Tuning a minibinder against an aphid FLYWCH-type protein

The starting design is a helical minibinder of 83 residues, set against a helix of a FLYWCH-type domain-containing protein from Macrosiphum euphorbiae. All structures and outcomes here are computed predictions, not laboratory measurements.

Target: MEVIKSNKGGNKICWRGYTYIMKHQGRKRLTWRCTKERSLKCRGTMYTDLQIGHPQIGKVHSHIADKHEVNAIKCIYKLKEAAKQTKTNPAEIYAENVKTLDAQSQA

Starting design: SDELVDIMMKVLLANNADLMRRLVNGEKTTEKEVNKAKKRIKKRIGKLSKEIQDSIRKTIKAIVKLLDDEDLSLKKFFKKLLN

Here is the predicted structure of the unmutated complex.
């Protein structure tokens, strides 16, 4: 699970080939809805705790996961983050991404 | 896994970071520097396995589809990479 922070639209979650935005904050958990709700009428959801951890599957999606779209969203986000940080060089951005990849390679 | 994303960031940003920043921000660029960066990026992609090259191409197609008029300079740059 990867959390993408945005100054305009709040947080997005990328998880298992789908993307999600906040739907509802409950007492003990957050409910996240598929970003394709309007375009594909997808009812897919997921849950996290209030710290945006411990992801759980909610309602099923009405479409197949698009890993290339998820990767594209991540690339656009990282390019925009690099452009905002005039003091951050490409080597530092690359090193951080490699650390994340290594953590996910344990599957 | 973010392996493809990490590869793409390295391919795009190495020695191109200032140009990519200007493309993101819609700042001024020259045709000469854009074409030089395009050739450099294509050469880096060509050194990768065919499976990774195909995955990068599909991801760039998705990037072009996701970028809107706010990001026109960046969108045009990614379109050039597909040619």
């Amino acid at each position: 699970m990867e959390v993408i922070k945005s100054n305009k639209g709040g947080n997005k979650i990328c998880w298992r080939g789908y993307t999600y935005i906040m739907k509802h904050q409950g007492r003990k958990r957050l409910t996240w809805r598929c970003t394709k709700e309007r375009s594909l009428k997808c009812r897919g959801t997921m849950y996290t705790d209030l710290q945006i951890g411990h992801p759980q599957i909610g309602k099923v999606h009405s479409h197949i996961a698009d890993k290339h779209e998820v990767n594209a969203i991540k690339c656009i986000y990282k390019l925009k983050e690099a452009a905002k940080q005039t003091k951050t060089n490409p080597a530092e951005i690359y090193a951080e991404n490699v650390k994340t990849l290594d953590a996910q390679s344990q599957a | 896994s973010d392996e493809l994303v990490d590869i793409m960031m390295k391919v795009l940003l190495a020695n191109n970071a200032d140009l990519m920043r200007r493309l993101v921000n819609g700042e001024k660029t020259t045709e000469k520097e854009v074409n030089k960066a395009k050739k450099r990026i294509k050469k880096r992609i060509g050194k990768l396995s065919k499976e990774i090259q195909d995955s990068i191409r599909k991801t760039i197609k998705a990037i072009v589809k996701l970028l809107d008029d706010e990001d026109l300079s960046l969108k045009k740059f990614f379109k050039k990479l597909l040619n």

The binder's first helix lays Val5, Met8, Met9 and Leu13 along the target between Asn71 and Leu79. Met20 and Val24 in the second helix and Phe78 in the fifth also meet target Leu79, while Ile63 and Leu66 in the fourth cover target Ala72 and Ile76. Salt bridges join binder Asp2 to target Lys74 and binder Asp71 to target Lys80. Each trial alters the working design, the best so far, and is compared with it.

1. E3Y+A62N comes out about level in the prediction. Binder position 3 has no lasting hold on the target before or after. Asn62, in the fourth helix, rests against target His68 and Glu69, which alanine only brushes, and the binder moves. Closer contact brings no advantage, so neither swap is kept.

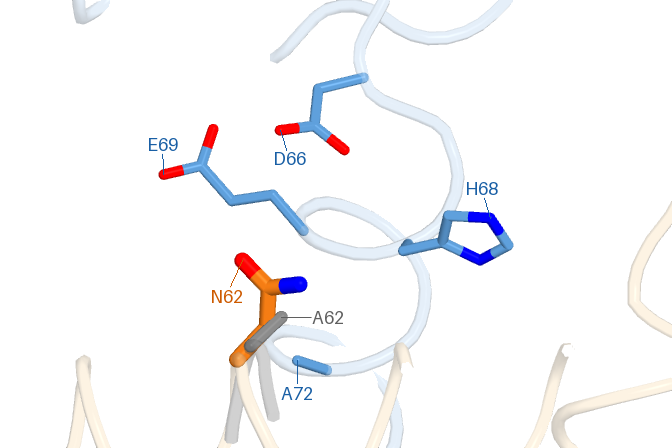
A62N beside target Asp66, His68, Glu69 and Ala72, with the old side chain gray, the new one orange and target residues blue. Throughout, dashed lines are the polar contacts of just the one model drawn; the discussion ignores those that don't recur across predictions.

2. L12M+I63V makes little difference and is dropped. The binder resettles with Met12 against target Leu79, which Leu12 only grazes. Val63 is a carbon smaller than isoleucine but still covers target Ala72 and Ile76, suggesting some freedom in size.

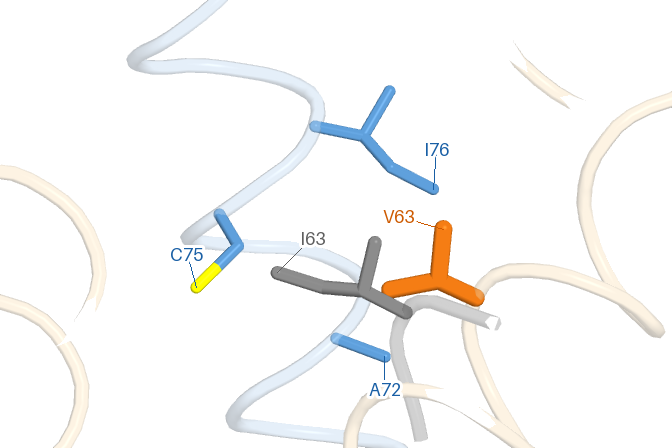
I63V with target Ala72, Cys75 and Ile76.

3. With L4V+F78Y, the prediction holds steady and the starting design stays. Either side chain at binder position 4 merely skims target Asn71. Tyr78, with its added hydroxyl, largely loses touch with target Leu79, but binder Leu74 gains that contact and may compensate.

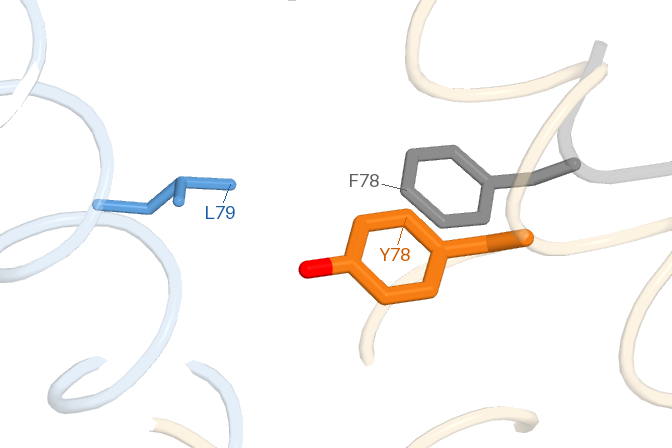
F78Y with target Leu79.

4. V5E+M20Y comes out ahead in the prediction and becomes the working design. Binder Val5 lies against target Asn71, Lys74, Cys75 and Lys78. Glutamate instead forms salt bridges with both lysines, despite approaching the like charge of target Glu2. The binder repositions, and its Asp2 gives up the bridge to Lys74. Tyr20 keeps methionine's contact with target Leu79. Charge pairing is a plausible source of the gain, but this trial cannot separate the two swaps.

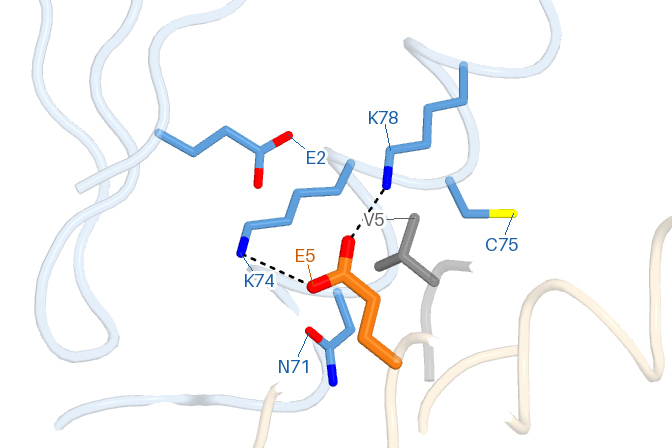
V5E among target Glu2, Asn71, Lys74, Cys75 and Lys78.

5. M9L+D68T moves ahead in the prediction, and both swaps join the working design. Leu9 meets target Cys75 and Lys78 just as methionine does, while loop position 68 stays out of the interface. As the binder adjusts, its Met8 moves from target Asn71 to Cys75, and its Leu74 leaves target Leu79. Leucine is less flexible than methionine and may cost less to hold in place, though the contacts do not show which swap helps.

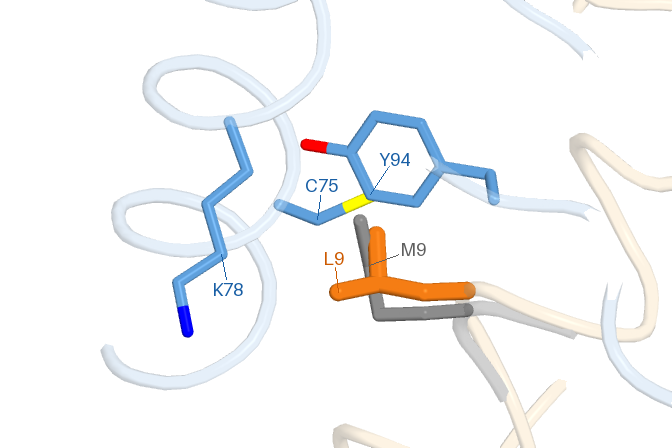
M9L with target Cys75, Lys78 and Tyr94, the old binder overlaid on the new pose.

6. L13F+A17L roughly ties with the working design and is set aside. Phe13 takes over leucine's contact with target Leu79, and position 17, in the second helix, finds no steady partner. In the altered pose, binder Thr59 hydrogen-bonds to target His68, without evident benefit.

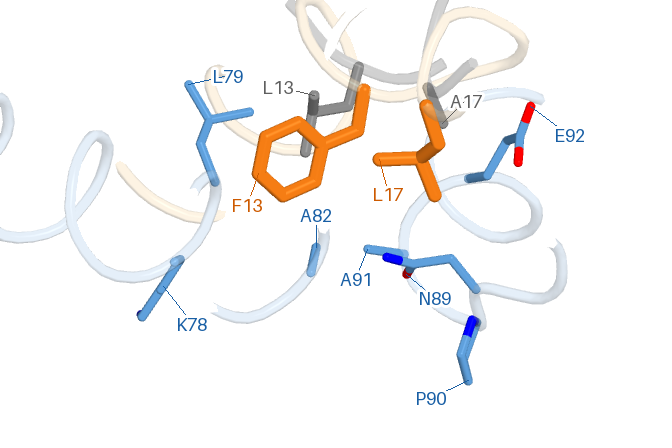
L13F+A17L near target Lys78, Leu79, Ala82 and Pro90.

7. A14N+L48R leaves the prediction essentially unchanged, and neither swap stays. Both sit in binder loops outside the interface. The binder nonetheless moves, losing the bridge from its Glu5 to target Lys78, while its Met8 and Leu74 reach target Asn71 and Leu79, respectively. These changes may cancel.

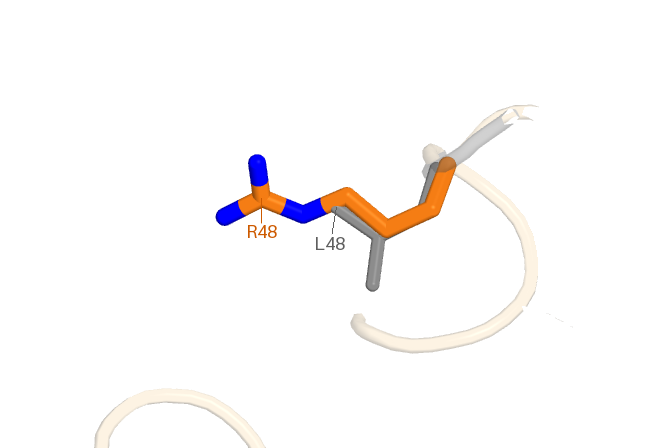
L48R, with the old binder overlaid on the new pose and no target residue near enough to draw.

8. For K58S+A62Y, the result is about even. In the fourth helix, Ser58 still touches target His68. The large ring of Tyr62 lies against target Asp66, His68 and Glu69, and the residue hydrogen-bonds to Asp66. Binder Leu66 meanwhile loses target Ile73, possibly offsetting the added contact. The pair is not kept.

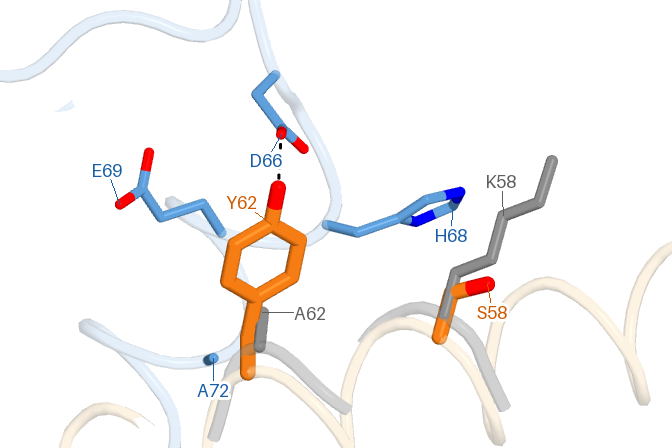
K58S+A62Y beside target Asp66, His68, Glu69 and Ala72.

9. L4F+K10R comes out neither ahead nor behind and is left out. Phe4 makes fuller contact with target Asn71 than leucine does. Arg10 reaches target Asn97 and Leu101, where lysine has no regular contact, but binder Met8 loses target Cys75. A wider footprint does not by itself improve the prediction.

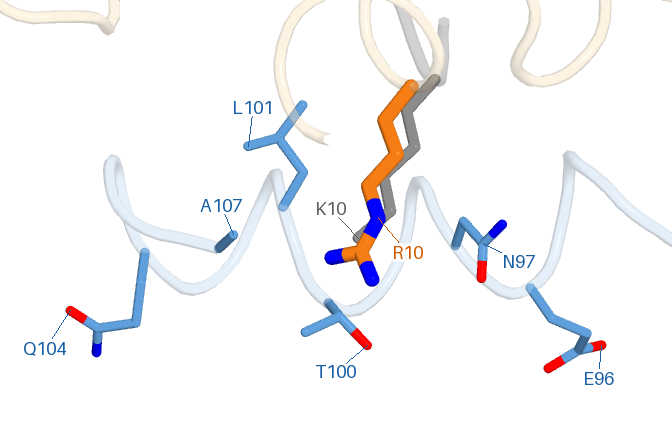
K10R near target Glu96, Asn97, Thr100 and Leu101.

10. I7M+K58I has no appreciable effect, so the working design stands. Binder position 7 remains uninvolved, and Ile58 leans on target His68 as lysine does. Since serine also serves there, this contact seems not to need a positive charge.

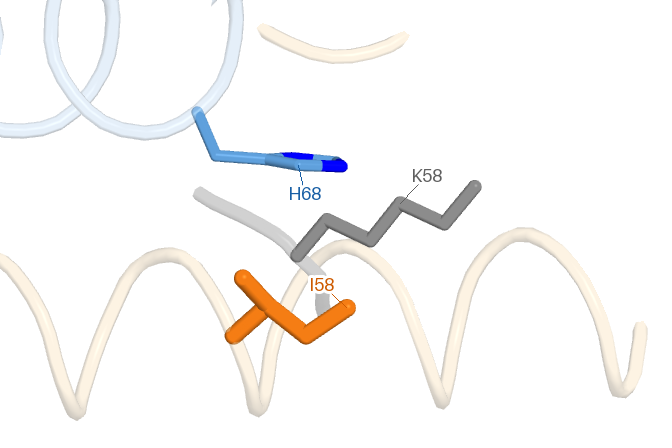
K58I with target His68.

11. E5V+Y20I finishes about level and is not adopted. Restoring valine removes the salt bridges to target Lys74 and Lys78, leaving contacts with Asn71, Lys74 and Cys75. Ile20 scarcely reaches target Leu79, tyrosine's partner, but the binder reseats so that its Leu9 and Leu12 both meet that residue. This nonpolar contact may make up for the losses.

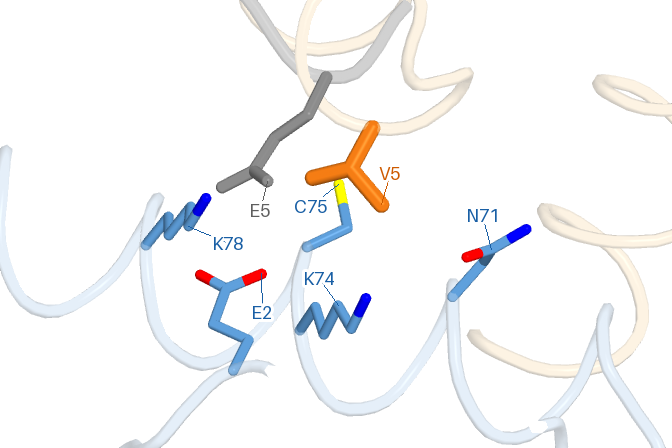
E5V among target Glu2, Asn71, Lys74, Cys75 and Lys78.

12. S49Y+D71E falls far behind in the prediction and is discarded. Both are binder loop positions: Ser49 has no stable partner on the target, whereas Asp71 bridges to target Lys80. The variant cannot be placed reliably, so its contacts are unknown. The longer glutamate might spoil the bridge, or the bulky tyrosine might disturb its loop, but neither swap can be singled out.

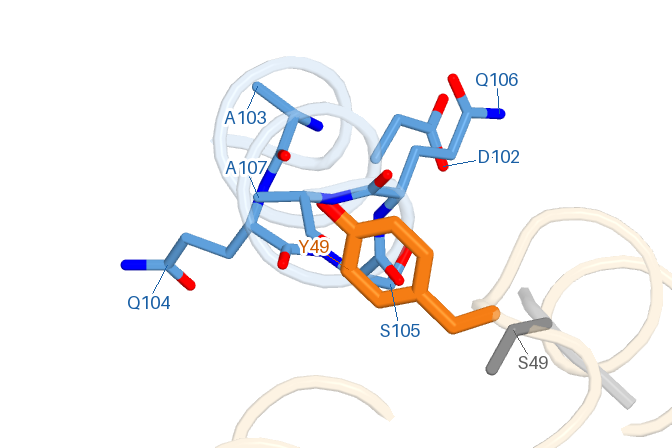
S49Y near target Asp102 through Ala107, the variant overlaid on the earlier design's pose.

13. E5V+S73A comes out far behind, leaving the working design in place. Val5 touches target Asn71 and Lys74 but cannot form glutamate's salt bridges. The binder shifts, its Asp2 pairing with target Lys74 and its Leu9 reaching target Leu79. Position 73, in the fifth helix, is outside the interface either way, making the lost glutamate the likelier cause.

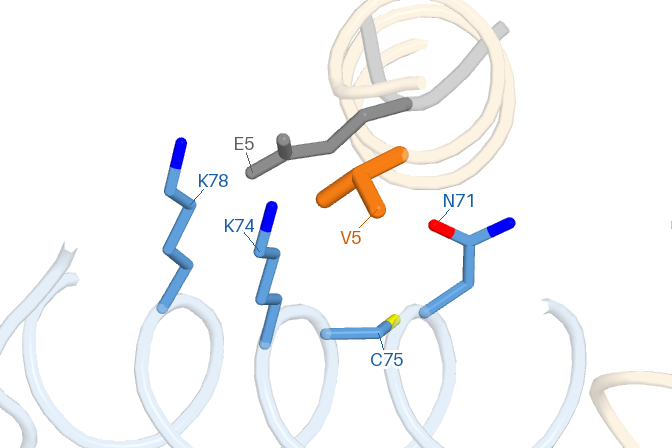
E5V with target Asn71, Lys74, Cys75 and Lys78, the old binder overlaid on the new pose.

14. After I7L+K10E, the prediction is much the same, and the swaps are dropped. Neither first-helix position engages the target, before or after. A change in seating separates binder Glu5's charge from target Lys78 and binder Met8 from target Cys75, while binder Leu74 gains target Leu79. As in trial 7, losing the Lys78 bridge appears tolerable while the Lys74 bridge remains.

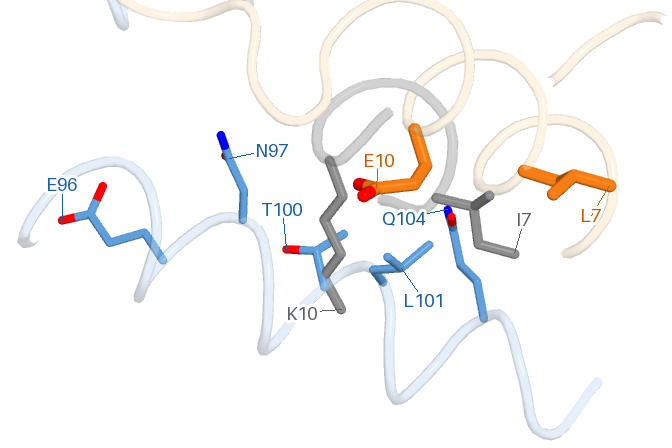
I7L+K10E near target Glu96, Asn97, Thr100, Leu101 and Gln104.

15. L9Q+R22K roughly matches the working design without replacing it. Gln9 gives up leucine's contact with target Cys75 but stays against Lys78 and hydrogen-bonds to it, perhaps an even trade. Binder position 22 makes no lasting contact, and the adjusted pose brings binder Leu74 onto target Leu79.

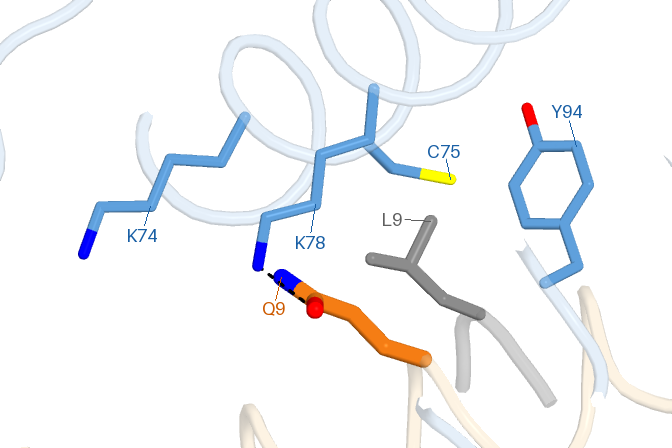
L9Q beside target Lys74, Cys75, Lys78 and Tyr94.

16. K47H+L66E yields no clear change and is passed over. Position 47, in the third helix, stays off the interface. Glu66 keeps leucine's contacts with target Ile73 and Ile76, presumably through its carbon chain, but loses Ala72 and nears the like charge of Glu69. As the binder moves, its Thr59 hydrogen-bonds to target His68, which may balance the cost.

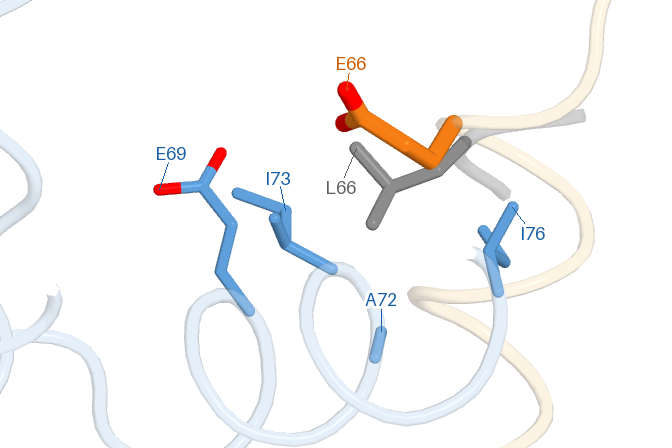
L66E with target Glu69, Ala72, Ile73 and Ile76.

17. E5V+N35D trails by a wide margin in the prediction and is rejected. Val5 rests on target Asn71, Lys74 and Cys75, with glutamate's bridges gone, and third-helix position 35 plays no direct part. In the new pose, binder Asp2 again pairs with target Lys74 and binder Leu9 meets target Leu79, apparently too little to compensate.

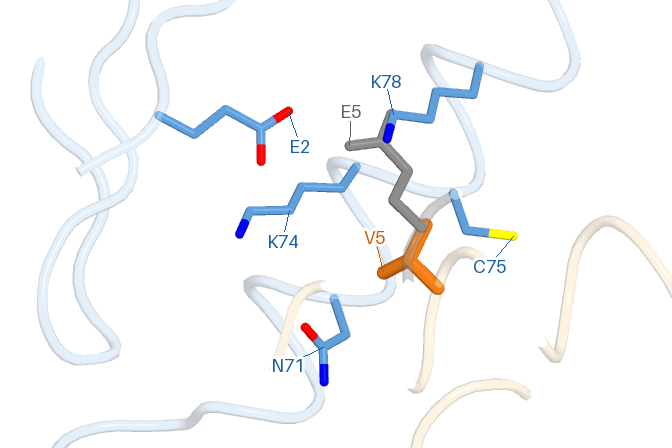
E5V beside target Glu2, Asn71, Lys74, Cys75 and Lys78.

18. I7K+A17L lands about even, and the working design is retained. Lys7, like isoleucine, finds no partner, and Leu17 extends just enough to graze target Ala82. The binder slides, its Met8 trading target Cys75 for Asn71 and its Leu74 reaching target Leu79.

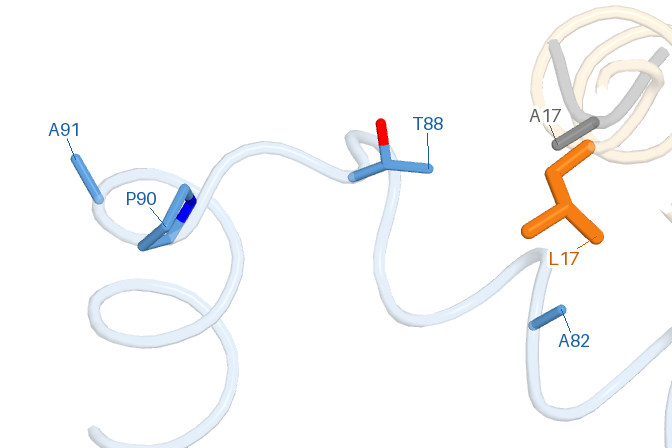
A17L near target Ala82, Thr88, Pro90 and Ala91.

19. E5V+A17F ends up far behind in the prediction and is not kept. Unlike alanine, Phe17 settles against target Ala82 and Pro90. Val5 again forfeits the lysine bridges, while binder Asp2 and Leu9 pick up target Lys74 and Leu79. Large losses with three different companion swaps point to E5V, although trial 11 shows that its cost depends on context.

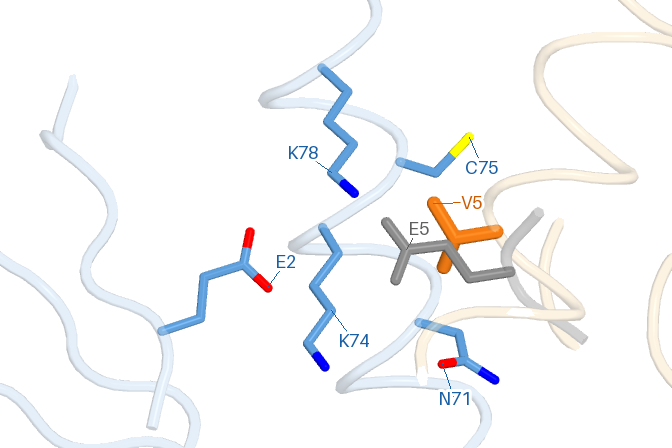
E5V with target Glu2, Asn71, Lys74, Cys75 and Lys78.

The best design overall carries V5E+M20Y from trial 4 and M9L+D68T from trial 5. It comes out far ahead of the start in the prediction, with a confidently modelled interface.

Final design: SDELEDIMLKVLLANNADLYRRLVNGEKTTEKEVNKAKKRIKKRIGKLSKEIQDSIRKTIKAIVKLLTDEDLSLKKFFKKLLN

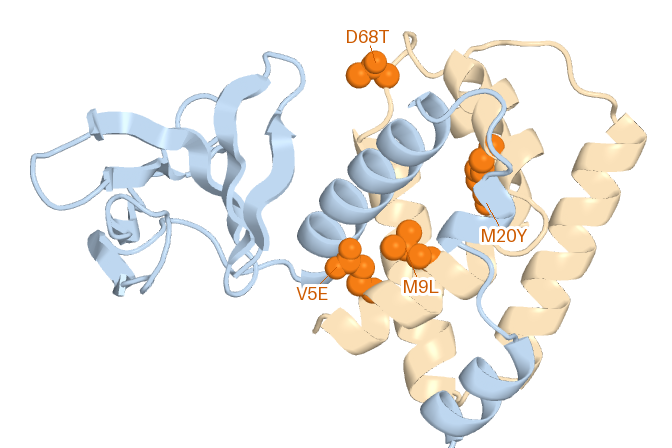
The final complex, with the target pale blue, the binder pale orange and side chains that differ from the start as orange spheres.

Against this target, the predictions favor nonpolar cover along the helix, flanked by acidic side chains that meet its lysines. Binder Met8 and Leu9 cover target Cys75; binder Leu13, Tyr20 and Phe78 surround target Leu79; and binder Ile63, Leu66 and Leu67 cover target Ile76. At the ends, binder Lys58 and Thr59 lie near target His68 and Ala72, and binder Arg21 and Val24 meet target Ala83. Several positions tolerate other sizes, and even glutamine at 9 or glutamate at 66, without improving.

The clearest preference is for glutamate at binder position 5, pairing with target Lys74 and Lys78. The predictions argue against returning it to valine, and against combining S49Y with D71E, so keeping binder Asp71 opposite target Lys80 is the cautious choice. They offer no clear reward for extra contacts from larger side chains at binder positions 4, 10 or 62.